# Stepwise Redesign of a Minibinder for a DUF4447 Family Protein

The target is a DUF4447 family protein from Kiloniella.

Target sequence: MTPAEFKTLRESLWLSQQDVADLANVQKRTVQYWESGNRPRGVPDDVSDLIKRLDALVEGTVLNVVEFITDCGEKPEKAVFLRYNSNEDLKKYKPHDHQALGSVKVHSAMVDRIRTALSRLDVETRITFMDPDKYEQWRLAEGFEDGEDTRAKWASQQVE

Starting binder sequence: MIEFFLDKDGRLLIYFIGKKLVIEPHFPNSREELIAAIRKALEQAKNIKSPPIREYVLRKGSKRLAELE

Structure prediction before any mutation:
Amino acid sequence: MTPAEFKTLRESLWLSQQDVADLANVQKRTVQYWESGNRPRGVPDDVSDLIKRLDALVEGTVLNVVEFITDCGEKPEKAVFLRYNSNEDLKKYKPHDHQALGSVKVHSAMVDRIRTALSRLDVETRITFMDPDKYEQWRLAEGFEDGEDTRAKWASQQVE
Amino acid sequence: MIEFFLDKDGRLLIYFIGKKLVIEPHFPNSREELIAAIRKALEQAKNIKSPPIREYVLRKGSKRLAELE
Repeated sequence: MTPAEFKTLRESLWLSQQDVADLANVQKRTVQYWESGNRPRGVPDDVSDLIKRLDALVEGTVLNVVEFITDCGEKPEKAVFLRYNSNEDLKKYKPHDHQALGSVKVHSAMVDRIRTALSRLDVETRITFMDPDKYEQWRLAEGFEDGEDTRAKWASQQVE
Repeated sequence: MIEFFLDKDGRLLIYFIGKKLVIEPHFPNSREELIAAIRKALEQAKNIKSPPIREYVLRKGSKRLAELE
């Protein structure tokens, strides 16, 4: 993987150099060296494999959404997606997504790639933040338990 | 509300609310969790009013379950 290819993939996943440093357990300056293009060798193979794996998980999900939309026989009027403001919020509601993707930024990049793909299919997409304070206040007032279906209902109400 | 599972690389949580779809990718913690979620989606598929969507969920879910078992 060339320095330019690594930088391109990192940015496409909305990861800062610090985010990659945290994921790879290195200093930010080390990531800067990998991208400088002034070195005879590029990014280490294990770091290259890490970022390729994240991209593959994201692209696999995008393809799954596209397959559903094209194969289900009905085009929805709009598709609604939740996005999370922080790693803490993602860990709270979608801990396995955070474990698989490593960062809320990768999750948000995935949502954006899905949006772009659905735009090409003439499917309107709406994106709303999970707001834990507003969601929990609403959920408790309605008497709902927290769950994937409850969060989906909340999300649908946040957009017209 | 409908859950749908596509494969082991990822799954979609799909909820039909009026004219809107709420779609959320969900990464299963284990093969057992994935199998359980597909079985739940197949049971819930009987409540889908749209025949094309119901047939899609039943076809893909049954195929995926057979591959995992």

Every structure and every binding result described here was computed by a model; none was measured in a laboratory.

Step 1. The changes were E24D, in strand 3 of the binder, and F27Y, in a loop. Together they were predicted to make no real difference, so the working design stayed as it was. Asp24 kept the salt bridge with the target's Lys94 but lost a hydrogen bond to its Tyr84. Tyr27 gained a hydrogen bond to the target's Thr61, yet no longer touched Leu57 or Met110, which Phe27 had covered. The gains and losses may simply have offset each other.

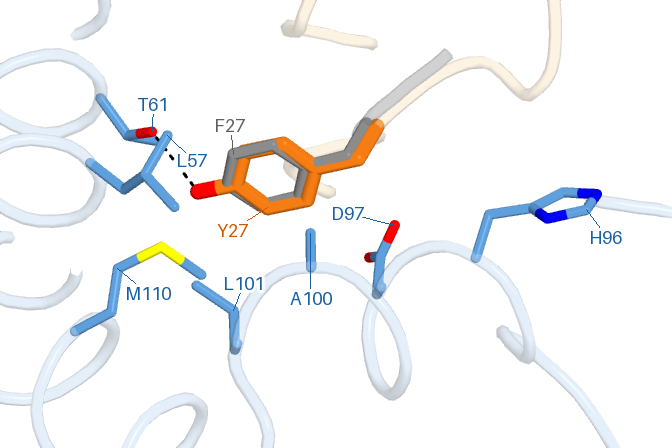
Close-up of F27Y, with the old side chain in gray, the new one in orange and target residues including Thr61, Asp97, Leu101 and Met110 in blue. Here and below, any dashes link polar atoms that lie close in one sampled model; the description keeps to bonds found in a majority of the models.

Step 2. The changes were F5S in strand 1 and F16W in strand 2. The pair was predicted to bind better, and both were carried into the working design. Residue 5 had no lasting contact with the target before or after. Residue 16 moved: Phe16 had rested on the target's Phe68, while Trp16 lay against Glu74 and Pro76. Elsewhere, the binder's Asp7 gained a hydrogen bond to the target's Asn64. The broad, flat indole probably suited the proline, though the two changes were never tested apart.

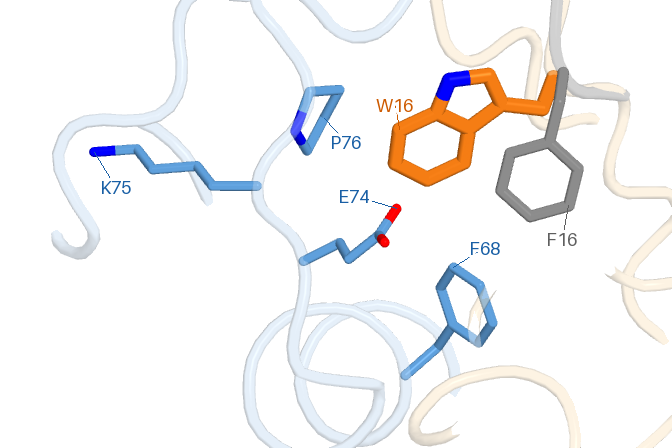
Close-up of F16W, with the target's Phe68, Glu74, Lys75 and Pro76.

Step 3. The changes were F4Y in strand 1 and L21H in strand 3. The modelled interaction became much weaker, and the working design was kept. Phe4 had made no lasting contact. Leu21 had covered the target's Phe68 and Pro76, while its backbone paired with the backbone of Lys78 and Val80. The model could not place either new side chain reliably, so the new contacts cannot be read. Histidine is more polar than leucine and was probably a poor match for Phe68 and Pro76, but a contribution from Tyr4 cannot be excluded.

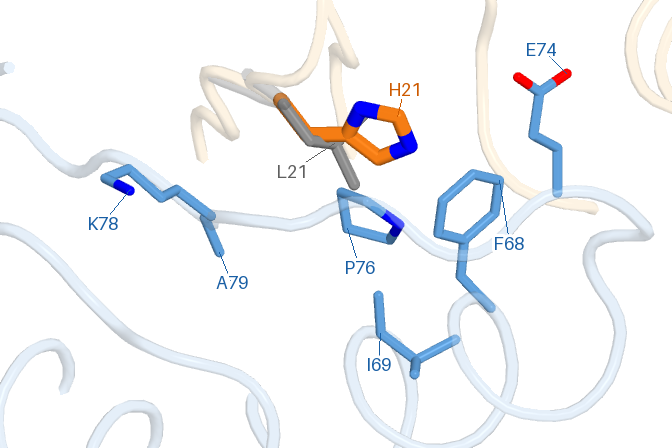
Close-up of L21H, with target residues including Phe68, Pro76 and Lys78.

Step 4. The changes were S50F, in a loop, and K60E, in helix 2. This version was predicted to bind worse and was set aside. Ser50 had formed a hydrogen bond with the target's Glu74, and Lys60 a salt bridge with its Glu67. Neither replacement was positioned with confidence. Judging from the old contacts, the likely problem was lost polar pairing: phenylalanine's side chain cannot hydrogen bond to Glu74, and a glutamate at 60 has the same charge as Glu67.

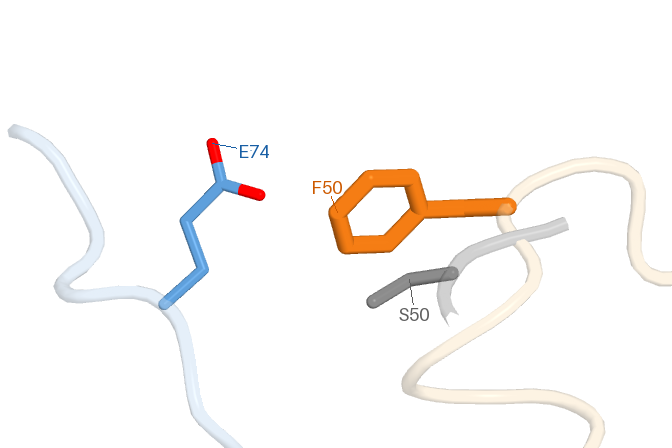
Close-up of S50F, with the target's Glu74.

Step 5. The changes were M1V, at the start of the chain, and Y56R, in helix 2. The result was expected to hurt binding, and the working design did not change. Residue 1 had no lasting contact in either version. Tyr56 had sat against the target's Phe68, Asp71 and Cys72, whereas Arg56 only grazed them. The binder's Glu24 also lost its links to the target's Tyr84 and Lys94. Losing an aromatic ring beside Phe68 is a plausible cause.

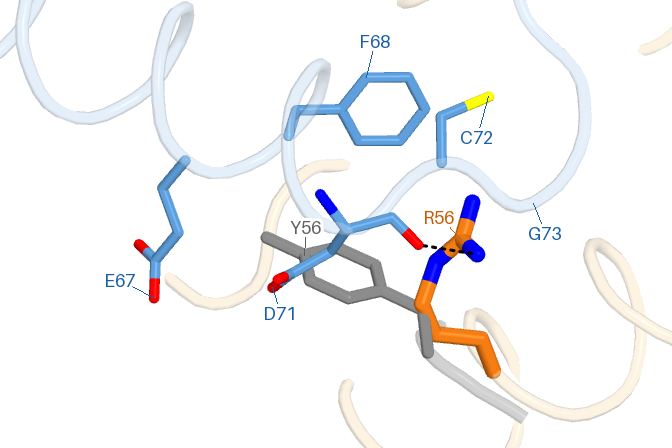
Close-up of Y56R, with target residues including Phe68, Asp71 and Cys72.

Step 6. Four changes came together: L6V in strand 1, E24F in strand 3, N29P in a loop and P52D in helix 2. The set was predicted to bind better, and all four were carried forward. Glu24 had bonded to the target's Tyr84 and Lys94 but sat near the like-charged Glu148. Phe24 gave up those bonds, kept contact with Leu82 and spread over Glu148, Arg151 and Ala152. Pro29 still touched His96 without the former hydrogen bond, Asp52 still touched Gly73, and residue 6 made no lasting contact. Removing a negative charge near Glu148 may have helped, but the four effects cannot be separated.

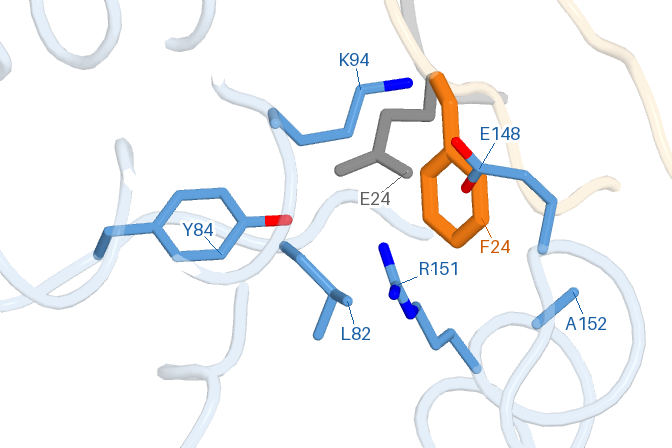
Close-up of E24F, with target residues including Leu82, Lys94, Glu148 and Arg151.

Step 7. The changes were R11S and H26K, both in loops. The modelled interaction became far weaker, and the working design was retained. The old contacts were slight: Arg11 brushed the target's Asn64, and His26 brushed its Asp97. The new side chains could not be placed with confidence. A lysine might have been expected to attract Asp97, so simple charge does not account for the result, and these contacts do not explain so large a loss.

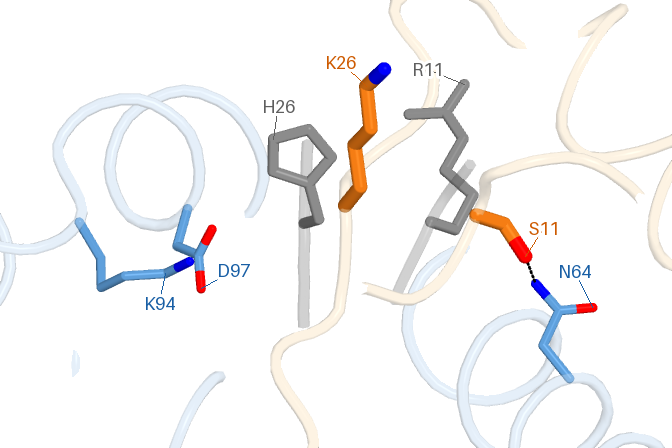
Close-up of R11S and H26K, with the target's Asn64, Lys94 and Asp97.

Step 8. The changes were K8V, in a loop, and I53L, in helix 2. They were predicted to improve binding, and both entered the working design. Lys8 had formed a salt bridge with the target's Glu67; Val8 rested on Phe68 instead. Residue 53 shifted from Glu74 to Phe68 and Cys72. The binder's Lys60 now paired with Glu67, although Ser50 lost its hydrogen bond to Glu74. A likely benefit was more nonpolar cover on Phe68 while Glu67 kept a positive partner.

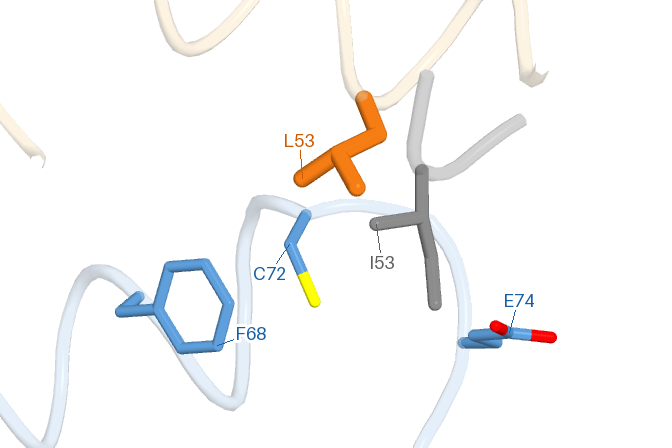
Close-up of I53L, with the target's Phe68, Cys72 and Glu74.

Step 9. Four changes were made: K19R and F27N in loops, and L53M and Y56I in helix 2. The combination was predicted to bind much worse and was dropped. Arg19 still touched the target's Glu77 but lost the salt bridge, and Met53 kept Phe68 and Cys72. Ile56 kept Asp71 but lost Phe68. Asn27 only skimmed His96 and Asp97, leaving Ala100, Leu101 and Met110 uncovered. Asparagine is probably too small and polar for that nonpolar patch, though the other changes may share the blame.

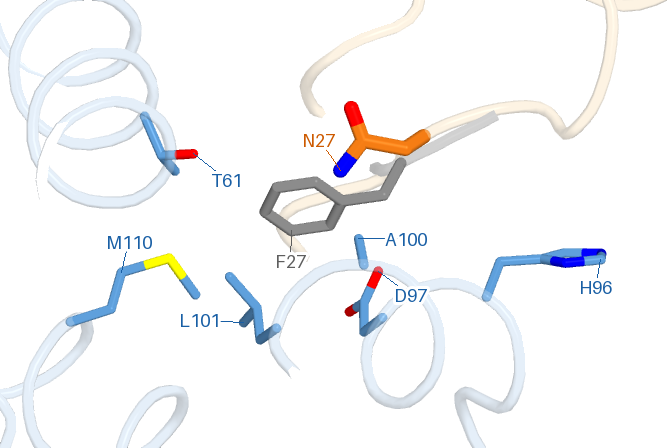
Close-up of F27N, with target residues including Asp97, Ala100, Leu101 and Met110.

Step 10. The changes were W16Y in strand 2 and L53N in helix 2. Binding was expected to suffer badly, so the working design stood. Tyr16 still rested on the target's Phe68, as Trp16 had in this version. Asn53 kept Cys72 and gained a side-chain hydrogen bond to the backbone of Gly73, but lost Phe68. One new polar bond may not have repaid the lost nonpolar contact; the share due to Tyr16 is unknown.

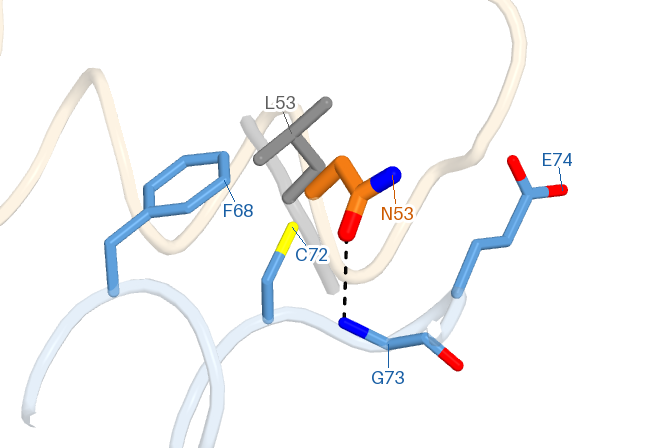
Close-up of L53N, with the target's Phe68, Cys72, Gly73 and Glu74.

Step 11. The changes were K20F in strand 3 and L53F in helix 2. The modelled interaction weakened, and neither was kept. Phe20 touched the same target residues as Lys20 had: Lys78, Val80, Ser156, Val159 and Glu160. What vanished were the lysine side chain's hydrogen bonds to the backbone of Ser156 and Val159. Phe53 kept Leu53's contacts with Phe68 and Cys72. The lost hydrogen bonds, which a phenylalanine side chain cannot replace, are a reasonable explanation.

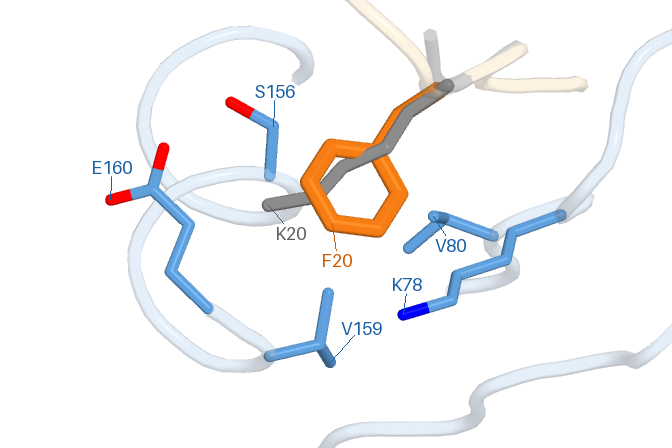
Close-up of K20F, with target residues including Lys78, Val80, Ser156 and Val159.

Step 12. The changes were V8F, in a loop, and D52I, in helix 2. This pair was predicted to bind worse, leaving the working design unaltered. Val8 had rested on the target's Phe68; Phe8 turned up against Glu67 instead. Ile52 gained contact with Gly73, where Asp52 had none that lasted in this version. The bulkier ring may not have fitted the space valine used, but the effect of Ile52 was not isolated.

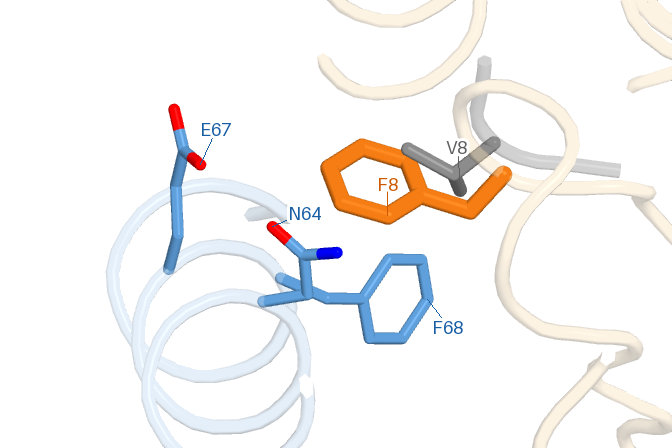
Close-up of V8F, with the target's Asn64, Glu67 and Phe68.

Step 13. The changes were I2H and R11Q, both in loops. The predicted binding was essentially unchanged, and the working design was kept. Ile2 had touched the target's Asp149 and Lys153, while His2 made no lasting contact. Gln11 brushed Asn64 much as Arg11 had. Meanwhile the binder's Tyr56 gained a hydrogen bond to Glu67, which may have made up for the loss at residue 2.

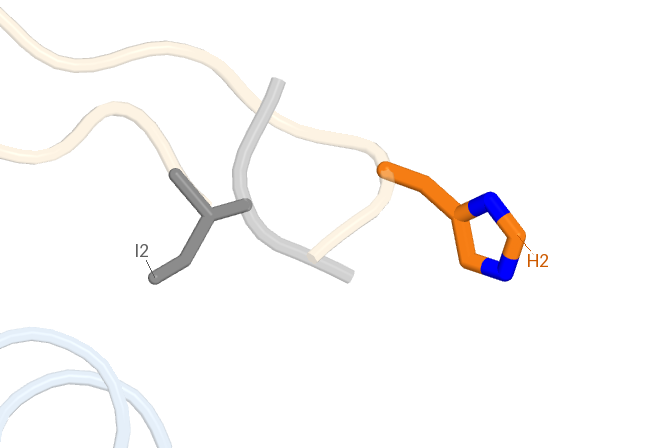
Close-up of I2H, with the old binder laid onto the new pose; no target residue is close enough to be drawn.

Step 14. Four changes were combined: R11Q in a loop, I17Y in strand 2, P29H in a loop and D52V in helix 2. The set was predicted to bind worse and was not adopted. Yet Gln11 gained a hydrogen bond to the target's Asn64, Tyr17 one to the backbone of Lys153, and His29 bonds to His96 and Gln99. Val52 touched Gly73. Against this, the binder's Ile2 lost Asp149 and Lys153, and Lys20 lost Val159. The contacts do not clearly explain the decline.

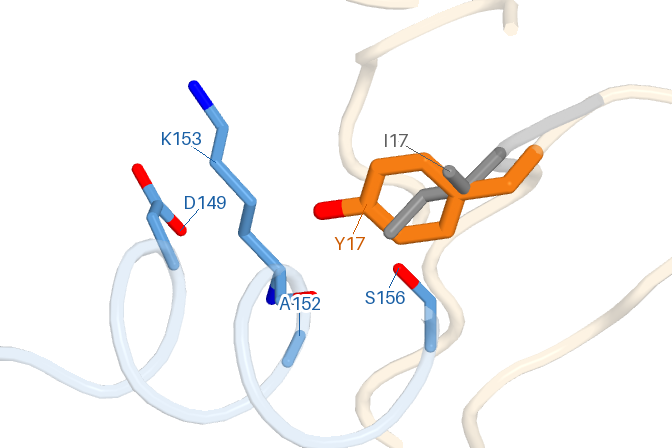
Close-up of I17Y, with the target's Asp149, Ala152, Lys153 and Ser156.

Step 15. The changes were L13K and Y15V, both in strand 2. Together they were predicted to bind better, and both were carried forward. Lys13 still touched the target's Glu148 and added a salt bridge with Asp149. Val15 kept Ala152 but gave up Tyr15's contacts with Glu148 and Asp149. The binder's Ser5 and Asp9 gained hydrogen bonds to Asp149 and Asn64. A positive charge probably suits this acidic pair, though Val15 may also have mattered.

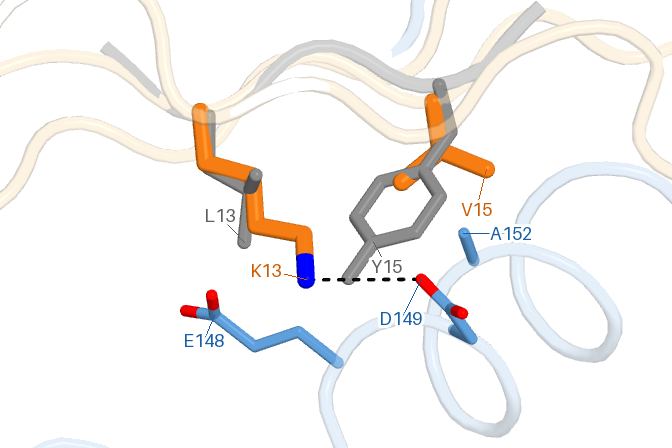
Close-up of Y15V and L13K, with the target's Glu148, Asp149 and Ala152.

Step 16. The changes were R11S, in a loop, and I14V, in strand 2. No meaningful difference was predicted, so the working design remained. Ser11 gained a hydrogen bond to the target's Asn64 just as the binder's Asp9 lost its own. Val14 still rested on Phe68, as Ile14 had. Both substitutions look like near-equivalent swaps.

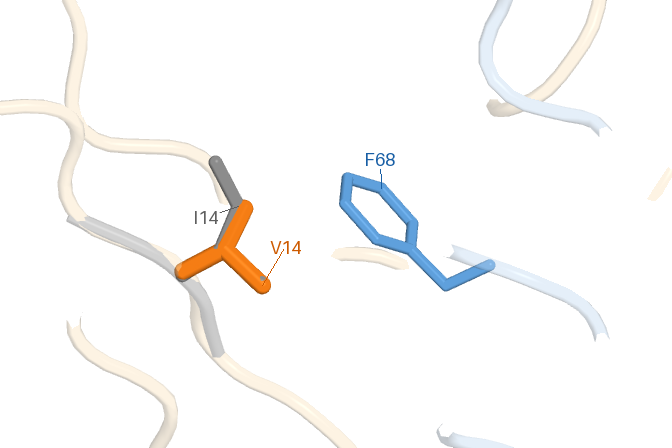
Close-up of I14V, with the target's Phe68.

The best design overall was the one reached at step 15, predicted to bind far better than the starting binder.

Final binder sequence: MIEFSVDVDGRLKIVWIGKKLVIFPHFPPSREELIAAIRKALEQAKNIKSPDLREYVLRKGSKRLAELE

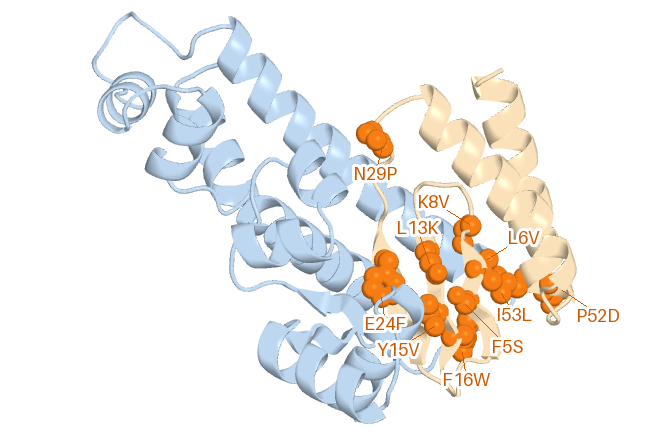
The whole final complex, with the target in pale blue, the binder in pale orange and the side chains that differ from the start shown as orange spheres.

What this target wants, according to the predictions, is a nonpolar core with well-placed charges around it. The core centers on the target's Phe68, covered by the binder's Val8, Leu12, Ile14, Leu21, Leu53 and Tyr56. Medium-sized nonpolar side chains are favored at 8, 21 and 53, and tyrosine at 56. Valine also appears acceptable at 14. Phe27 serves a second nonpolar patch around Leu101 and Met110, where tyrosine was tolerated but asparagine came with a large loss. Phe24 and Trp16 arrived in sets that helped, so large aromatics are reasonable there, without proof that either was decisive.

Around the core, the predictions favor lysine at 13, 19 and 60, facing the target's Asp149, Glu77 and Glu67, and lysine at 20, bonding to the backbone of Ser156 and Val159. Residue 11 is more forgiving: serine and glutamine each appeared in a step that changed nothing. That casts some suspicion on H26K for the large loss in step 7, though the working design had changed in between.

The things to avoid are polar replacements at 21, 27 and 53, an acid at 60, and the loss of the lysine at 20. Most of these changes were tested in company, so they are leads rather than rules. Step 14 adds a caution: extra hydrogen bonds alone did not bring a better prediction.